# Fitting a minibinder to a bacterial thioesterase

A phenylalanine stood out at one end of the binding site on the Tol-pal system-associated acyl-CoA thioesterase from Gammaproteobacteria. The third helix of a 69-residue minibinder rested against it, while the binder's strand paired with a target strand and its first helix covered an aromatic patch. All structures and binding effects described here were computed, not measured.

Target sequence: MTDNNHLTLPIRVYHEDMDDAGIVYYANYLKFMSRVRSEWLRSLGFDQAASMRDERVTFAVRSVTMDFLRPARLDDLLMVGATLQSFGRASLNFDQEVRLISGELLCRGYVRLACIDVDAFRPRKIPSDFIAKLT

Starting binder: MSEKEMTAEELLELFLKNFNELVKEEMKENGKTDEDLNVRVSINVLDIVMELAKSPEMKEAIRELLFLF

The predicted pose of the binder on its target:
């Protein structure tokens, strides 16, 4: 373990993120967290479009557990984080957080990804050149 | 009329809607509000996807759903 397996992105809450009650749809936290994971993968050189086209693999969510603590509201600046907690032969396990800029925790996510063969729709081993980057 | 053919966008929207309703139902069962949530929800996404994949007409929509999450 020689580097930071963590990425955080600022995400502004916009009008389209809101439900009729004036808070962010709970399901939108899934979208925010997914964006951070995608950027984390990109930072390690994983080009999702190229991998699907050429290697016929992608990462997909196997399971998610979400703790919702407090709402997000219009114009909040959310700090959305992803930390790789562990990985296996065919899996990546993330601990994710959504905080206000103040540090207040709004939401936590425990997200397990599986590496998927897109033609067979089955789990497969993570490519070895990607695993090497995780050390 | 019920064709079983869903686009990836339709499947995603249905999933997100059901997820939001699940959170609200969990809040209601535990006497929670939007201002004091403290609610945990867990979903086994891949099991749902694999069950839907048994239907050939869902195959393309499911591929796109895997990509989005």
């Amino acid at each position: 373990m020689t580097d930071n397996n963590h990425l955080t992105l600022p995400i502004r809450v916009y009008h389209e993120d809101m439900d009729d009650a004036g808070i962010v749809y709970y399901a939108n936290y899934l979208k925010f967290m997914s964006r951070v994971r995608s950027e984390w993968l990109r930072s390690l050189g994983f080009d999702q479009a190229a991998s699907m086209r050429d290697e016929r693999v992608t990462f997909a969510v196997r399971s998610v557990t979400m703790d919702f603590l407090r709402p997000a509201r219009l114009d909040d600046l959310l700090m959305v984080g992803a930390t790789l907690q562990s990985f296996g032969r065919a899996s990546l396990n993330f601990d994710q957080e959504v905080r206000l800029i103040s540090g207040e925790l709004l939401c936590r996510g425990y997200v397990r990804l599986a590496c998927i063969d897109v033609d067979a729709f089955r789990p497969r081993k993570i490519p070895s050149d990607f695993i090497a980057k995780l050390t | 009329m019920s064709e079983k053919e869903m686009t990836a966008e339709e499947l995603l929207e249905l999933f997100l809607k059901n997820f939001n309703e699940l959170v609200k139902e969990e809040m209601k069962e535990n006497g929670k509000t939007d201002e004091d949530l403290n609610v945990r929800v867990s979903i086994n996404v891949l099991d749902i996807v694999m069950e839907l994949a048994k239907s050939p007409e869902m195959k393309e929509a499911i591929r796109e759903l895997l990509f989005l999450f």

## 1. Positions 20, 37 and 66

N to W at position 20, L to W at position 37 and L to M at position 66 were together predicted to be deleterious. The original residues had touched target Y26 from the first helix, F68 from a loop and F121 from the third helix, respectively. The variant could not be placed reliably, so crowding by the tryptophans was only a guess.

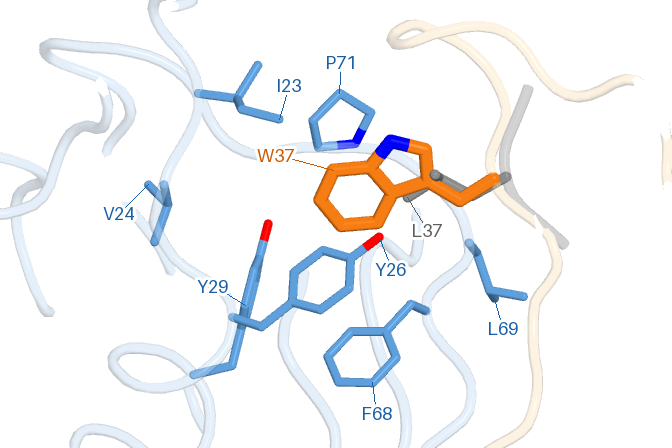
L to W at position 37, with the old side chain gray, the new one orange and target residues, including Y26 and F68, blue. These views use one predicted model apiece and draw its polar contacts as dashes; the text counts only contacts that most of the models share.

## 2. Position 37

On its own, L to P at position 37 was predicted to be strongly beneficial, and it became the running best. Proline kept the loop against target F68, L69 and R70, but gave up contact with Y26 and a backbone hydrogen bond to L69. Its rigid ring may have positioned the following strand, where binder V39 now met target F68.

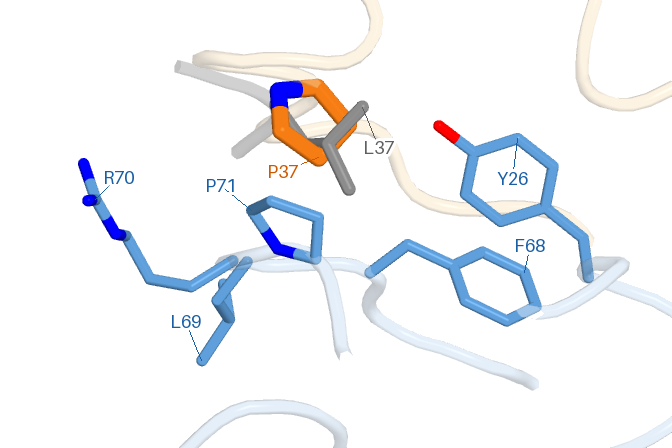
L to P at position 37, beside target F68, L69 and R70.

## 3. Positions 30, 37 and 41

This variant combined N to K at position 30, P to L at position 37 and V to I at position 41, and the prediction was strongly deleterious. Position 30 made no stable target contact, and position 41 kept its backbone bond to target M66. Leucine recovered its old contacts while binder V39 lost its packing with target F68. Undoing the proline seemed the likeliest cause.

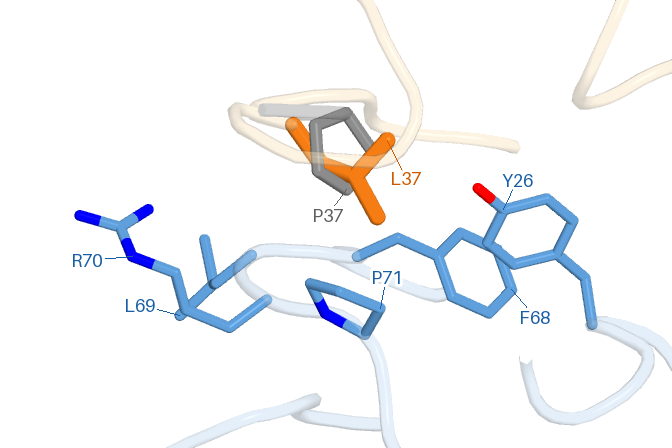
P to L at position 37, beside target Y26, F68 and L69.

## 4. Positions 39, 67 and 68

V to I at position 39, F to S at position 67 and L to M at position 68 were predicted to be beneficial, and all were carried forward. In the strand, I39 retained valine's backbone bond and packing with target F68. In the third helix, the smaller S67 still reached target Q48 and M52 but not A49, and position 68 still only grazed target S34. No single replacement could be credited.

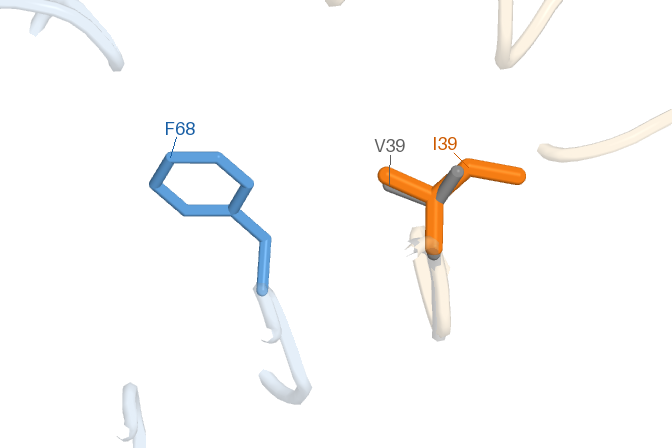
V to I at position 39, with target F68.

## 5. Positions 35, 63 and 66

For E to R at position 35, R to E at position 63 and L to N at position 66, the predicted effect was strongly deleterious. In the loop, R35 put a positive charge near target R73 where a salt bridge had been. E63 lost arginine's hold on target V118 and F121, and polar N66 left target A60. Both repulsion and poorer packing plausibly contributed.

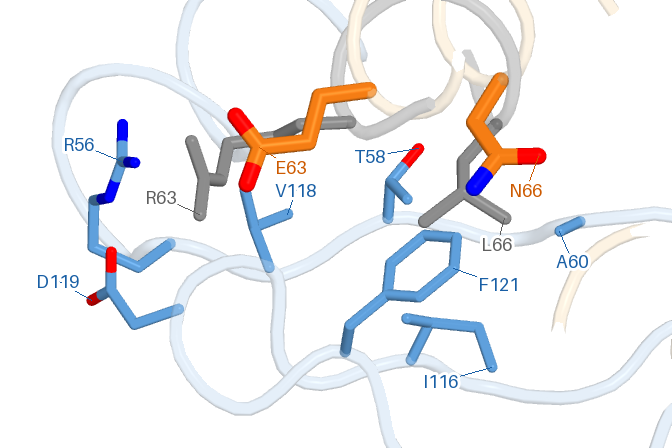
L to N at position 66 and R to E at position 63, near target A60, V118 and F121.

## 6. Position 20

N to R at position 20 was predicted to be deleterious. This first-helix residue exchanged a hydrogen bond to the backbone of target Y26 for a salt bridge with D19 and contact with Y25. Those gains did not explain the result, though arginine may have been too bulky here.

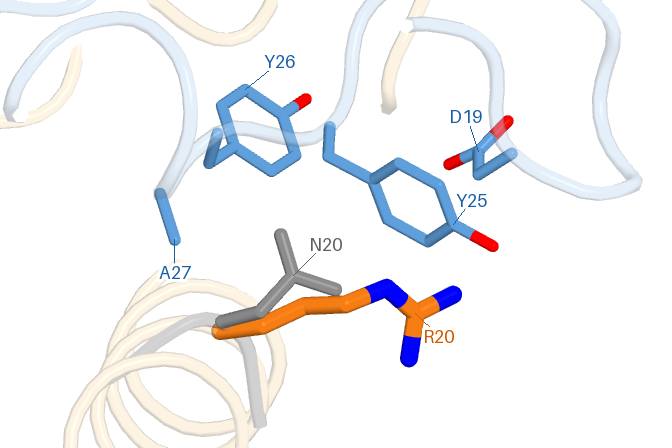
N to R at position 20, near target D19, Y25 and Y26.

## 7. Positions 35, 43 and 66

Together, E to D at position 35, I to G at position 43 and L to I at position 66 were predicted to be deleterious. The salt bridge to target R73 and the backbone bond to target V64 survived, but I66 touched target T58 instead of A60 and F121. That shift, or glycine loosening the strand, could have been responsible.

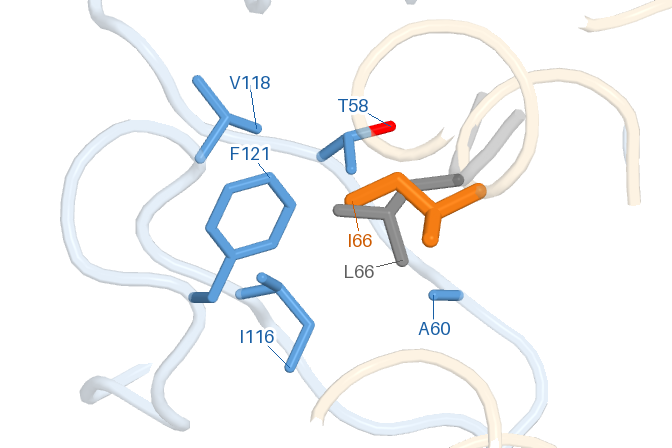
L to I at position 66, among target T58, A60 and F121.

## 8. Positions 35 and 39

E to I at position 35 with I to Y at position 39 came out neutral in the prediction. The binder lost its salt bridge to target R73, and Y39 kept only the backbone bond to target F68. Neither lost interaction appeared essential in this combination.

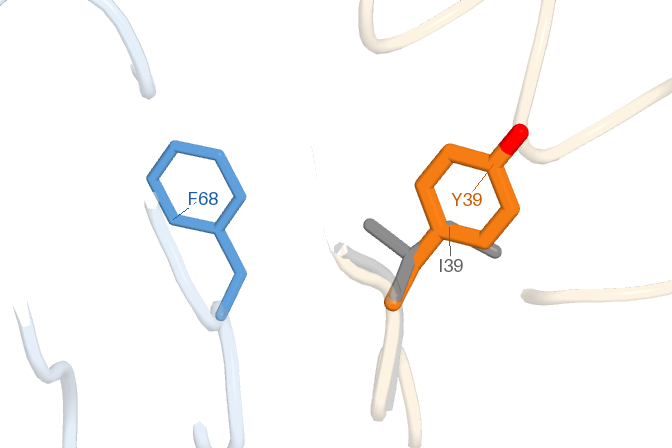
I to Y at position 39, with target F68.

## 9. Positions 43 and 62

I to M at position 43 and I to A at position 62 were predicted to be beneficial, giving a new running best. M43 maintained strand pairing with target V64, while A62 in the third helix drew back from target F121. Binder M50 now reached that ring, and binder L46 gained a backbone bond to target V61. The helices may have settled more closely, through either replacement.

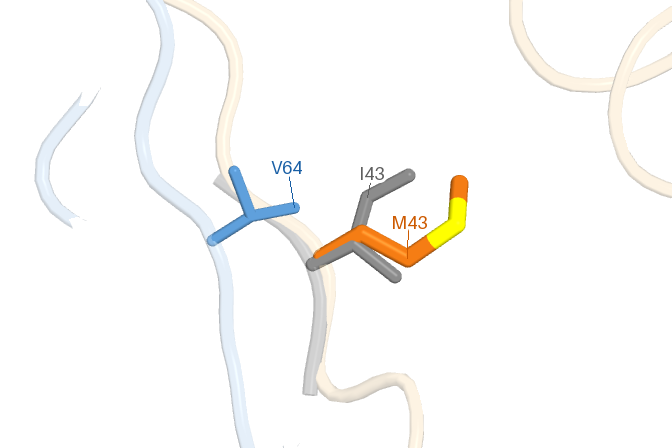
I to M at position 43, with target V64.

## 10. Positions 50 and 64

M to R at position 50 and E to K at position 64 were predicted to be neutral. From the second helix, R50 stayed against target F121 and added a hydrogen bond to its backbone. Position 64 only brushed target M52 with either charge. The extra bond brought no evident net gain.

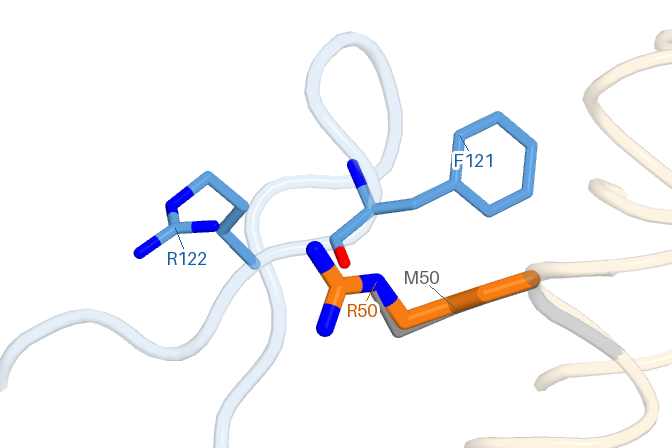
M to R at position 50, near target F121 and R122.

## 11. Position 53

With A to D at position 53, the prediction was deleterious. Both second-helix residues touched target F121, but aspartate brought a charge to a nonpolar ring, probably at a cost in shed water. Binder K59 also lost contact with that ring.

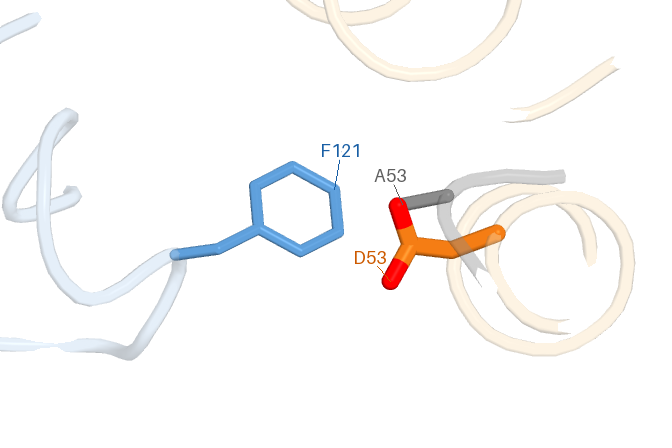
A to D at position 53, with target F121.

## 12. Positions 27 and 32

M to L at position 27 plus K to E at position 32 was predicted to be deleterious. L27 still met target Y26 from the first helix, and loop position 32 had no lasting target contact. The cost may have been indirect, since binder K24 lost its salt bridge to target D19 and its packing against Y26.

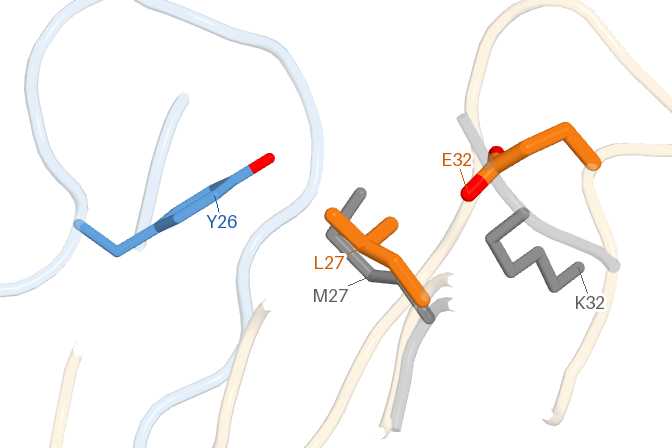
M to L at position 27 and K to E at position 32, with target Y26.

## 13. Position 59

K to R at position 59 was predicted to be neutral. Arginine preserved the positive charge and this third-helix contact with target F121. It added a hydrogen bond to the backbone of target D119, perhaps worth little in competition with water.

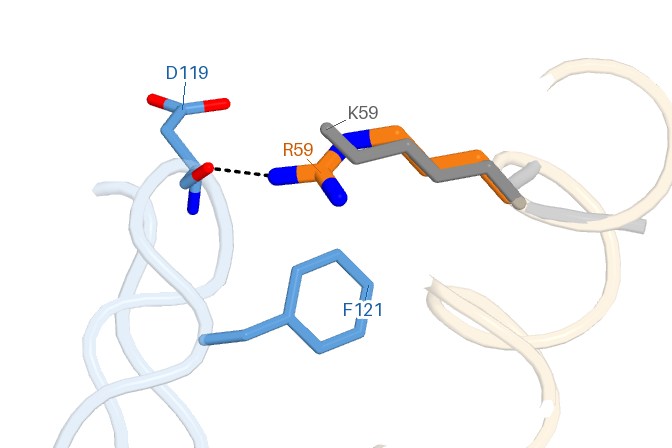
K to R at position 59, near target D119 and F121.

## 14. Position 20

N to G at position 20 had a neutral predicted effect. Glycine lost the hydrogen bond to target Y26 and only skimmed Y25 and A27. The bond therefore looked dispensable, consistent with size having been the difficulty for arginine and possibly tryptophan.

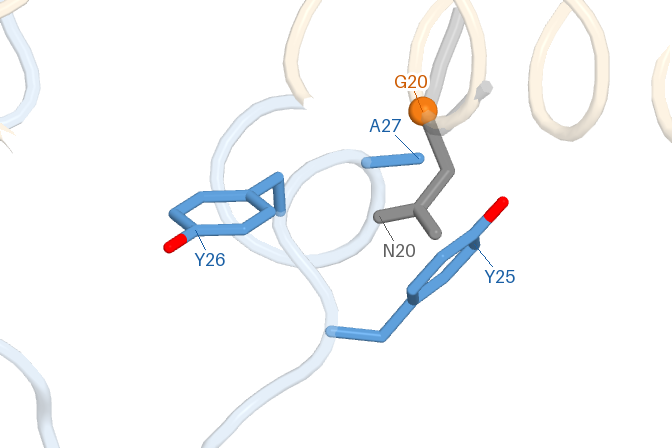
N to G at position 20, beside target Y25, Y26 and A27.

## 15. Positions 34, 42 and 45

D to P at position 34, S to T at position 42 and V to I at position 45 were jointly predicted to be neutral. The loop lost a hydrogen bond to target Y26, the strand kept one to target T65, and I45 in the second helix added contact with target V64. Gains and losses may have cancelled.

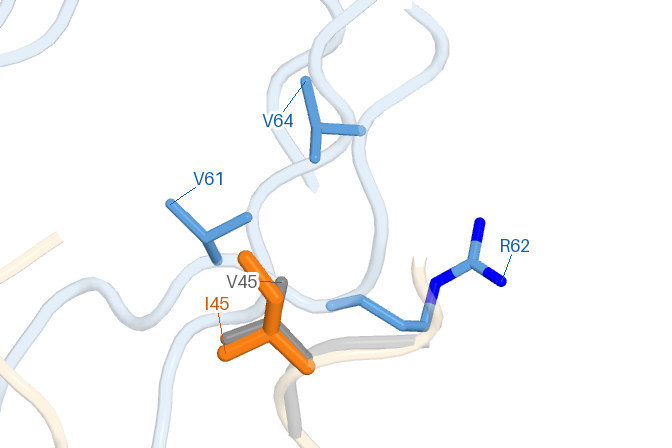
V to I at position 45, near target V61, R62 and V64.

## 16. Positions 45, 53 and 63

V to F at position 45, A to L at position 53 and R to N at position 63 were predicted to be deleterious. The larger F45 and L53 stayed on target V61 and F121, respectively, without finding new partners. The shorter N63 lost the hydrogen bond and packing to target V118. Either that loss or crowding could have mattered.

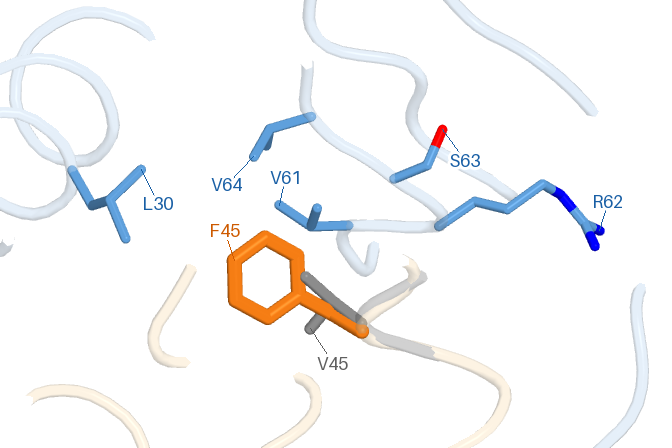
V to F at position 45, near target L30, V61 and V64.

## The final design

Variant 9 was the best overall, and its accumulated replacements were predicted to be strongly beneficial relative to the start. It carried P37, I39, M43, A62, S67 and M68.

Final binder: MSEKEMTAEELLELFLKNFNELVKEEMKENGKTDEDPNIRVSMNVLDIVMELAKSPEMKEAARELLSMF

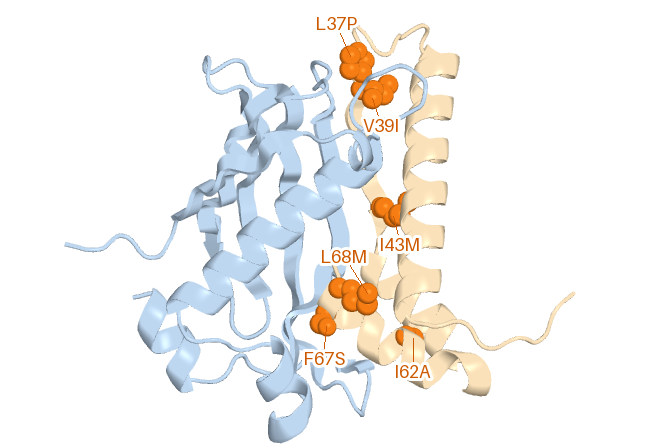
The whole final complex, with the target pale blue, the binder pale orange and side chains that differ from the start as orange spheres.

## What this target wants

The predictions favored a binder whose residues 38 to 46 ran along target V61 to F68, held by backbone hydrogen bonds. Proline at position 37, just ahead of that stretch, was the one benefit traced to a single replacement. The favored strand had nonpolar side chains at positions 39, 41 and 43.

On one side, hydrophobic binder L16, F19, V23 and M27 covered the patch around target Y26, A27 and F68, and position 20 suited a small residue. On the other, binder M50, A53, K59, R63 and L66 surrounded target F121 with nonpolar groups and long side-chain stems.

The predictions argued against arginine at position 20 and aspartate at position 53. Less certainly, because these came in combinations, they disfavored a positive charge facing target R73, glycine in the strand, and replacing binder R63 or L66. An added hydrogen bond or salt bridge was not enough by itself to improve predicted binding.